# Tuning a nanobody against a nucleotidyltransferase domain

The starting design was a nanobody set against a helix and a neighboring strand of its target, a bacterial polymerase beta nucleotidyltransferase domain-containing protein.

Target sequence: MDKILEEDLKNLKELLEKYKKEKKVLLAYLFGSCAERKTHKRSDIDIAIYLTGSEKEKLQILENLLMCSKKKLDILRLDDEDESPFIIQKALKGIPLIEPDEEILYKLWDRVLHETEHIRLKRNIYLDLNE

Starting nanobody: EVQLVESGGGLVKPGGSLRLSCAASGFTVSDRAMAWFRQAPGKEREFVSAIRREGDTNYADSVKGRFTISRDNAKNSLYLQMNSLRAEDTAVYYCAALVLLYGRVRFGYWGQGTLVTVSS

This is the structural model for those sequences.
Amino acid sequence: MDKILEEDLKNLKELLEKYKKEKKVLLAYLFGSCAERKTHKRSDIDIAIYLTGSEKEKLQILENLLMCSKKKLDILRLDDEDESPFIIQKALKGIPLIEPDEEILYKLWDRVLHETEHIRLKRNIYLDLNE
Amino acid sequence: EVQLVESGGGLVKPGGSLRLSCAASGFTVSDRAMAWFRQAPGKEREFVSAIRREGDTNYADSVKGRFTISRDNAKNSLYLQMNSLRAEDTAVYYCAALVLLYGRVRFGYWGQGTLVTVSS
């Protein structure tokens, strides 16, 4: 693992643990190329975070996380209800950076599986009708 | 098109001062968090200072008390006043703007940088 990546992840984990103790961050996952061990020197760090609180508080947390990383950091909000269920699913299959809140994790997985099943079912019905 | 253009870098002796400028176009500097980062030769980029939309400021420990971030909304520009400069402040300095798009958050707009050299 890249030494600078290791330092960034350590610093991110420490800050995320602080926010977990404050109950402001309930999930945090590393995903993308860093989670798949396909990193190169210019790879971004992709993390997915479930935030609570006001939008102002959430933005301040996101800004603080971005400021502590030397590598480029891209943050996906898991608390964003408009995000694609397939992208949320990819993130949830990543590496947890903090101990996940089980209630929120189950809620997100239930939503993702339900929404992806409906999309697949509608697509299969359409393809069957076009025989 | 969004652009950030830094200026004001140069050669300065230890203990000296410089003021960096970042002219923004394509967005209003007061509408988002703005930041300065720097990258010394052979090192990774590091955070220097930020100013939030509401005006709150933040500084890396290494520059607190010596550097001051500010903005001028009429000129749509971001500034970094650097006092009591040290050799370890030698770096290329970058202006950056926060981007929030489709549930993703990052510093997504970057300038080309301006070089600051602190040397005897």

Numbering runs sequentially along each chain, and residues belong to the binder unless marked as the target's. In CDR2, Arg52 formed a salt bridge with target Glu63 and a hydrogen bond with target Asn64. CDR3 lay along the strand, where Gly103 and Val105 made backbone hydrogen bonds to target Arg77 and Ile75, while Phe107 rested on target Leu66.

All structures and binding effects here are a model's presumably sensible estimates, not measurements. Each round mutated the incumbent, the best design so far.

## Round 1

Arg52Trp, Leu98Phe and Tyr102Phe were predicted to diminish binding greatly. No reliable pose emerged. Tryptophan cannot reproduce the salt bridge to target Glu63, a plausible cause, though the three mutations were not separated.

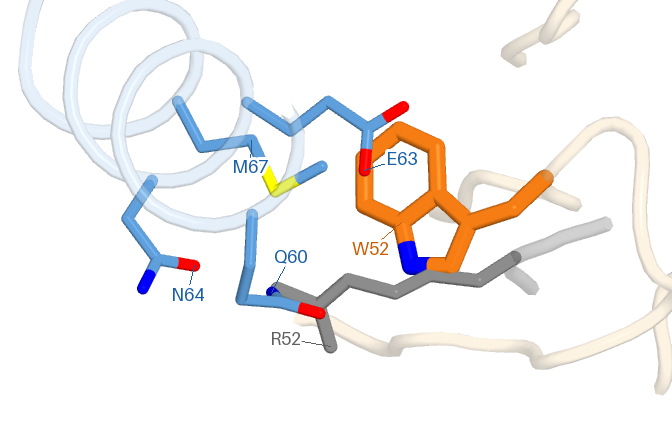
Arg52Trp is shown with the old side chain in gray, the new in orange, and target Gln60, Glu63, Asn64 and Met67 in blue. Throughout, dashed lines are the polar contacts of just the one model drawn; the text follows the consensus of the predictions, so the two can differ.

## Round 2

The calculation assessed Arg52His with Arg106Trp and strongly disfavored the pair. Trp106 still lay against target Asp74. His52 touched target Glu63 but lost both the salt bridge and the bond to target Asn64, probably because histidine is shorter and mostly neutral.

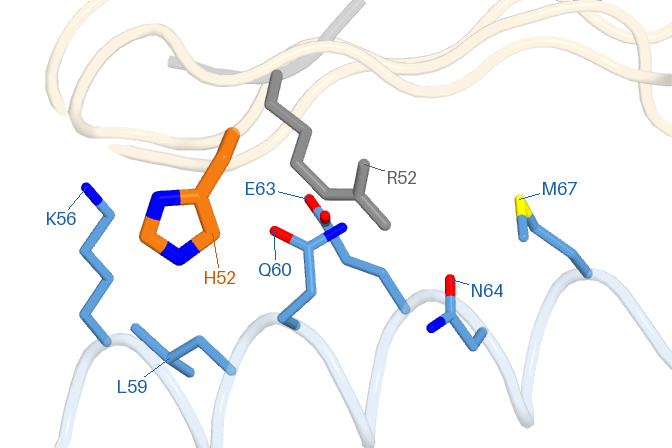
Arg52His is shown with target residues including Glu63 and Asn64.

## Round 3

Glu54Met, Asp56Phe, Gly103Leu and Arg106Glu were heavily disfavored, and the model could not place the nanobody with confidence. Glu106 may have repelled target Asp74, or Leu103 may have disturbed the backbone pairing with target Arg77.

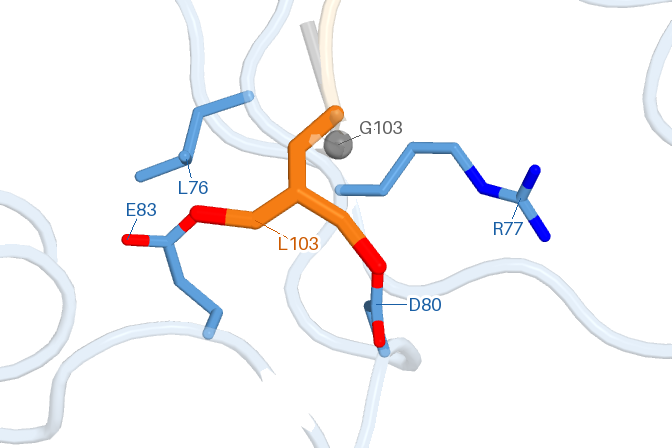
Gly103Leu is shown with target Leu76, Arg77, Asp80 and Glu83.

## Round 4

Arg53Val, Glu54Asp and Asn58Lys, all in CDR2, were predicted to boost binding and were carried forward. Asn58 had only grazed the helix, whereas Lys58 packed against target Met67, plausibly through its long hydrocarbon stem. Neither Val53 nor Asp54 made a steady contact, but their contribution could not be excluded.

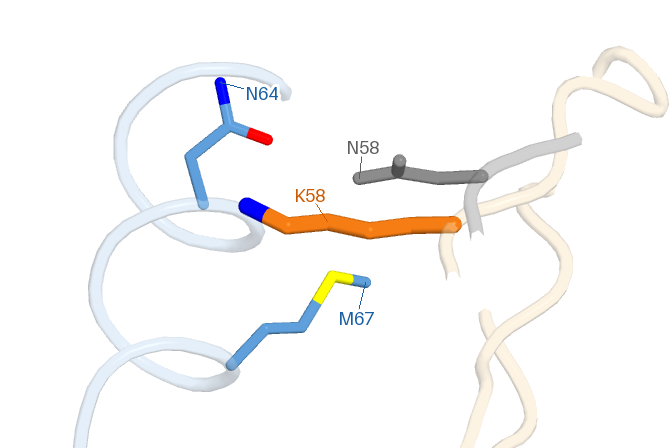
Asn58Lys is shown with target Asn64 and Met67.

## Round 5

Leu98Met, Leu100Asp, Tyr102Arg and Phe107Trp, all in CDR3, were favored by the calculation and joined the incumbent. Flexible Met98 settled against target Leu59, Glu63 and Leu66, which leucine had merely brushed. Asp100 gained a salt bridge with target Arg77, and Trp107 added a hydrogen bond to the backbone of target Leu66, something phenylalanine's ring cannot offer. Arg102 stayed peripheral.

CDR2 also gained contacts: Arg52 reached target Met67, the Val53 backbone bonded to target Glu63, and Asp54 bonded to target Gln60. The benefit may therefore have been spread across both loops.

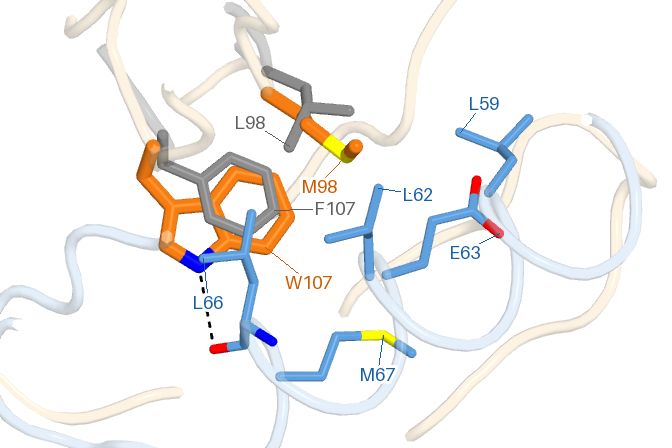
Leu98Met and Phe107Trp are shown with target residues including Leu59, Glu63 and Leu66.

## Round 6

With Thr28Ala, Val53Arg, Asp54Ala and Lys58Glu, binding was predicted to diminish. Position 28 in CDR1 made no steady contact either way. Positions 53 and 54 lost their hydrogen bonds to target Glu63 and Gln60, and Met98 slipped off target Leu59, suggesting a looser fit along the helix.

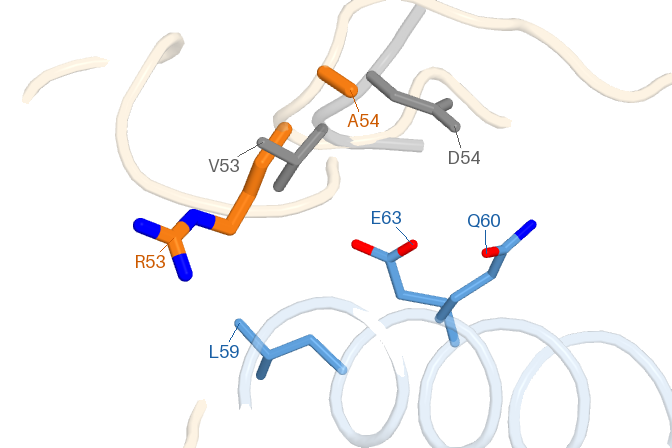
Val53Arg and Asp54Ala are shown with target Leu59, Gln60 and Glu63.

## Round 7

Ala33His, Lys58Phe and Arg104Trp were strongly disfavored. His33 in CDR1 gained a hydrogen bond to target Glu63, and Trp104 spread over a patch including target Phe31, Leu76 and Ile87. However, positions 50, 52 and 58 all stopped packing against target Met67, and Val53 lost its backbone bond. The new contacts apparently did not repay those losses.

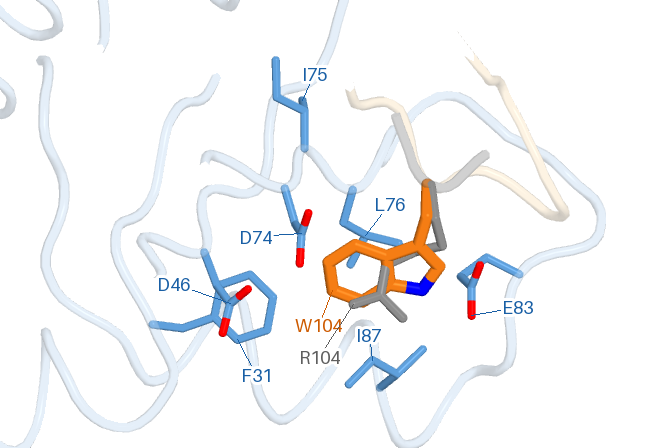
Arg104Trp is shown with target residues including Phe31, Leu76 and Ile87.

## Round 8

Val53Arg, Val99Thr, Arg102Tyr and Trp107Phe were predicted to diminish binding. Arg53 traded the backbone bond to target Glu63 for a salt bridge, and Phe107 lost the hydrogen bond to target Leu66. Positions 99 and 102 made little or no contact. As in round 6, Met98 left target Leu59, hinting that arginine at 53 unsettled this region.

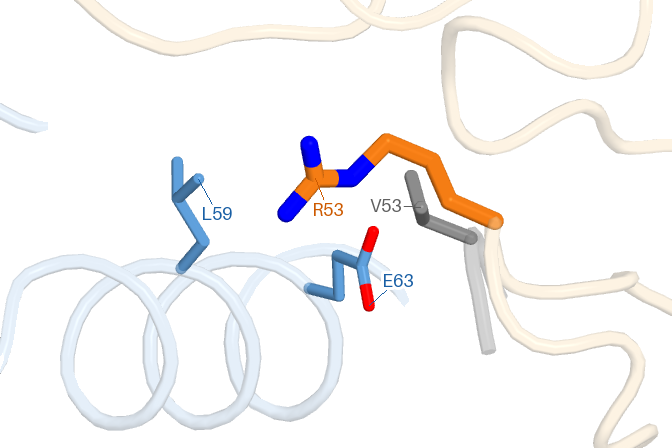
Val53Arg is shown with target Leu59 and Glu63.

## Round 9

Arg52Trp together with Val105Glu was sharply disfavored by the calculation, and no trustworthy pose resulted. Besides removing the arginine again, this variant put a charge where valine had nestled against target Leu62 and Leu66. Burying a carboxylate among leucines was probably costly.

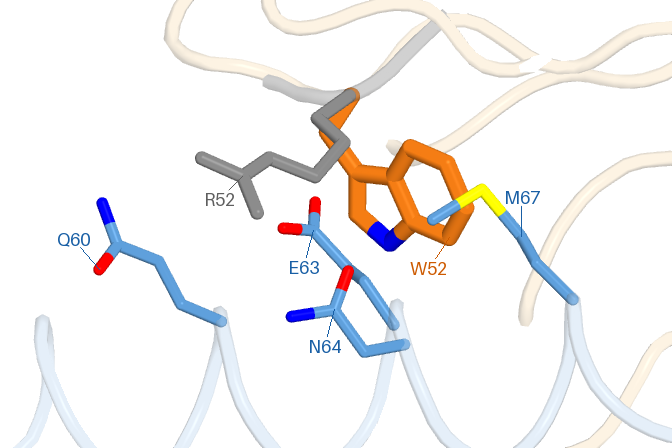
Arg52Trp is shown with target Gln60, Glu63, Asn64 and Met67, with the variant laid onto the earlier design's pose.

## Round 10

Arg52Lys, Lys58Asp, Met98Val and Gly103Tyr were predicted to diminish binding substantially. Lys52 kept the positive charge and the bond to target Asn64, yet lacked the salt bridge. The shorter Asp58 scarcely reached target Met67, and Val98 retained only target Leu66. Tyr103 preserved its backbone bond and added packing with target Asp80, Asp82 and Glu83, apparently too little to compensate.

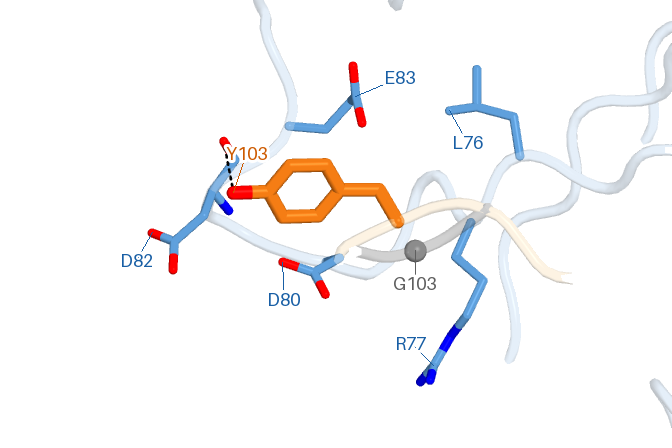
Gly103Tyr is shown with target residues including Arg77, Asp80, Asp82 and Glu83.

## Round 11

Asp31Ser in CDR1 and Asp56Leu in CDR2 were predicted to boost binding, and both were kept. Neither position touched the target steadily before or after. Elsewhere, Lys58 gained a hydrogen bond to the backbone of target Met67, while Phe47 left that methionine and Asp54 lost its bond to target Gln60. These contacts did not clearly explain the result, although shedding negative charge may have suited a site rich in acidic residues.

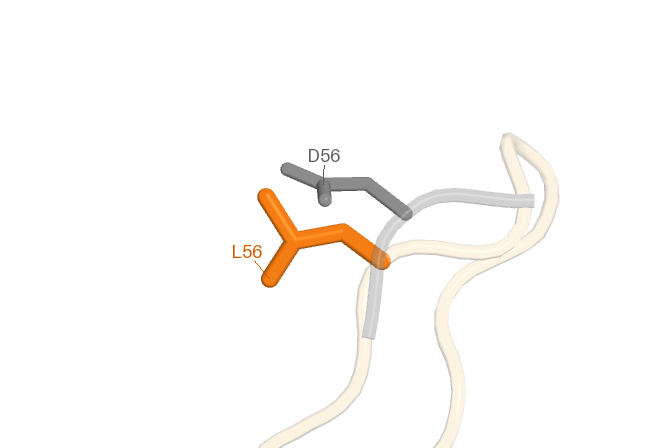
Asp56Leu is shown with no target residue close enough to draw.

## Round 12

Gly103Glu, Val105Ser and Trp107Val were strongly disfavored, leaving the pose uncertain. Polar serine and the much smaller valine presumably covered target Leu62 and Leu66 poorly, while Glu103 may have been repelled by the target's nearby acidic loop.

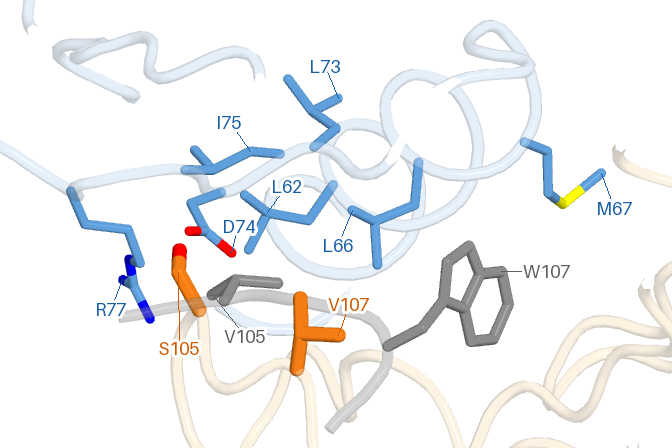
Val105Ser and Trp107Val are shown on the earlier design's pose, with target residues including Leu62, Leu66 and Ile75.

## Round 13

For Arg52Tyr, Lys58Arg and Arg102Tyr, the prediction was greatly diminished binding. Tyr52 still bonded to target Asn64 but could not form the salt bridge to target Glu63. Arg58 lost the backbone bond to target Met67, Val53 lost its own bond, and Tyr102 remained marginal. As in round 10, keeping the bond to target Asn64 seemed insufficient.

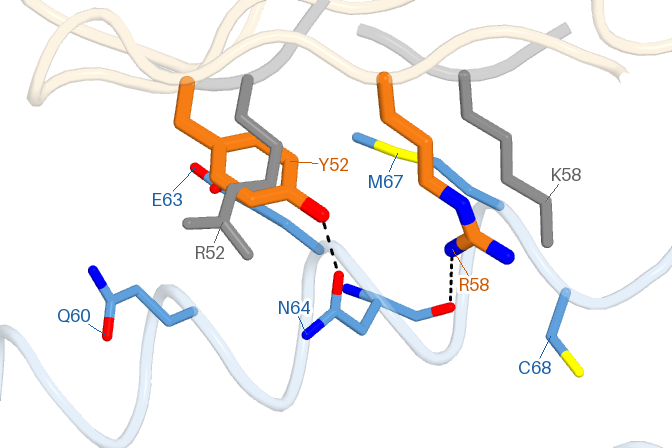
Arg52Tyr and Lys58Arg are shown with target residues including Glu63, Asn64 and Met67.

## Round 14

Ala50Val and Trp107Tyr were disfavored by a wide margin. Although larger than alanine, Val50 in CDR2 hardly met target Met67, with which Arg52 lost its packing and Lys58 its hydrogen bond. Tyr107 stayed on target Leu66, but Val105 came away from it. Either the branched valine or the smaller ring may have shifted the fit.

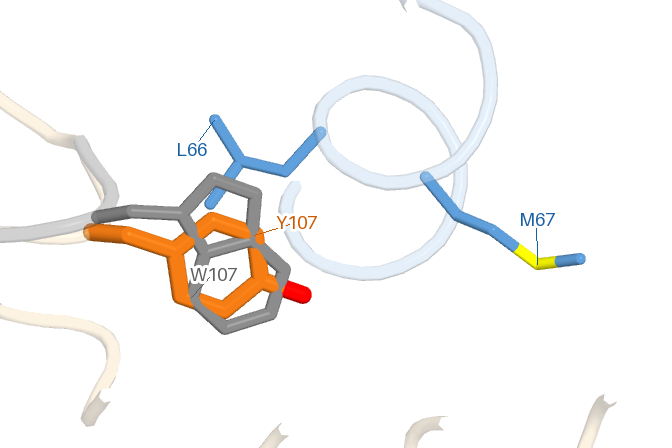
Trp107Tyr is shown with target Leu66 and Met67.

## Round 15

Met98Trp, Gly103Tyr and Arg106Tyr were predicted to diminish binding severely. The model found no convincing pose, so contacts could not explain the result. Tyr103 had been compatible with a pose in round 10, which suggested trouble from the other aromatic residues or from their combination.

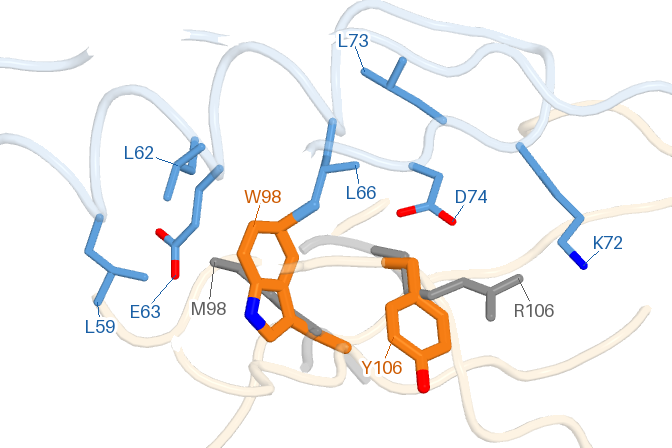
Met98Trp and Arg106Tyr are shown with target residues including Leu59, Glu63, Leu66 and Asp74.

## The resulting design

The best design combined the mutations of rounds 4, 5 and 11, and the calculation strongly favored it over the start. Its interface was predicted with confidence.

Final nanobody: EVQLVESGGGLVKPGGSLRLSCAASGFTVSSRAMAWFRQAPGKEREFVSAIRVDGLTKYADSVKGRFTISRDNAKNSLYLQMNSLRAEDTAVYYCAAMVDLRGRVRWGYWGQGTLVTVSS

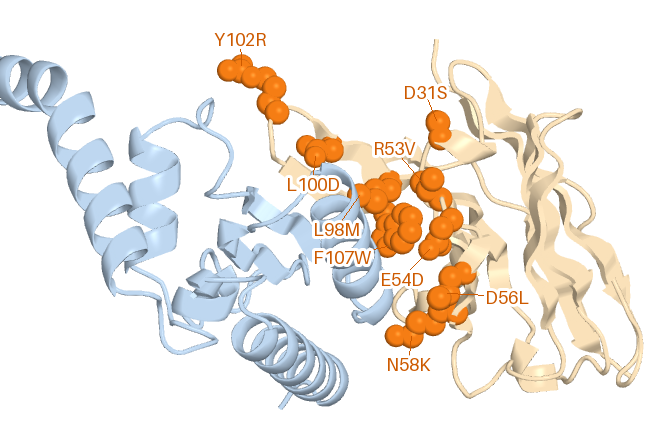
The final complex is shown with the target in pale blue, the binder in pale orange, and side chains that differ from the start as orange spheres.

## What this target wants from a binder

Along the target's helix, the predictions favored Arg52 engaging target Glu63 and Asn64. Every variant replacing it fared far worse, although each carried other mutations too. They also favored small Ala50 and long Lys58 around target Met67, with Val53 and flexible Met98 against target Leu59.

In CDR3, the preferred arrangement kept backbone pairing through Gly103 and Val105, placed hydrophobic Val105 and Trp107 against target Leu66, and offered acidic Asp100 to target Arg77.

The calculations argued against variants with polar side chains at 105, aromatic ones at 98, or a return to arginine at 53. They also disfavored gaining new contacts while giving up those around target Glu63 and Met67. Because mutations always came in groups, these preferences for individual positions remain inferences.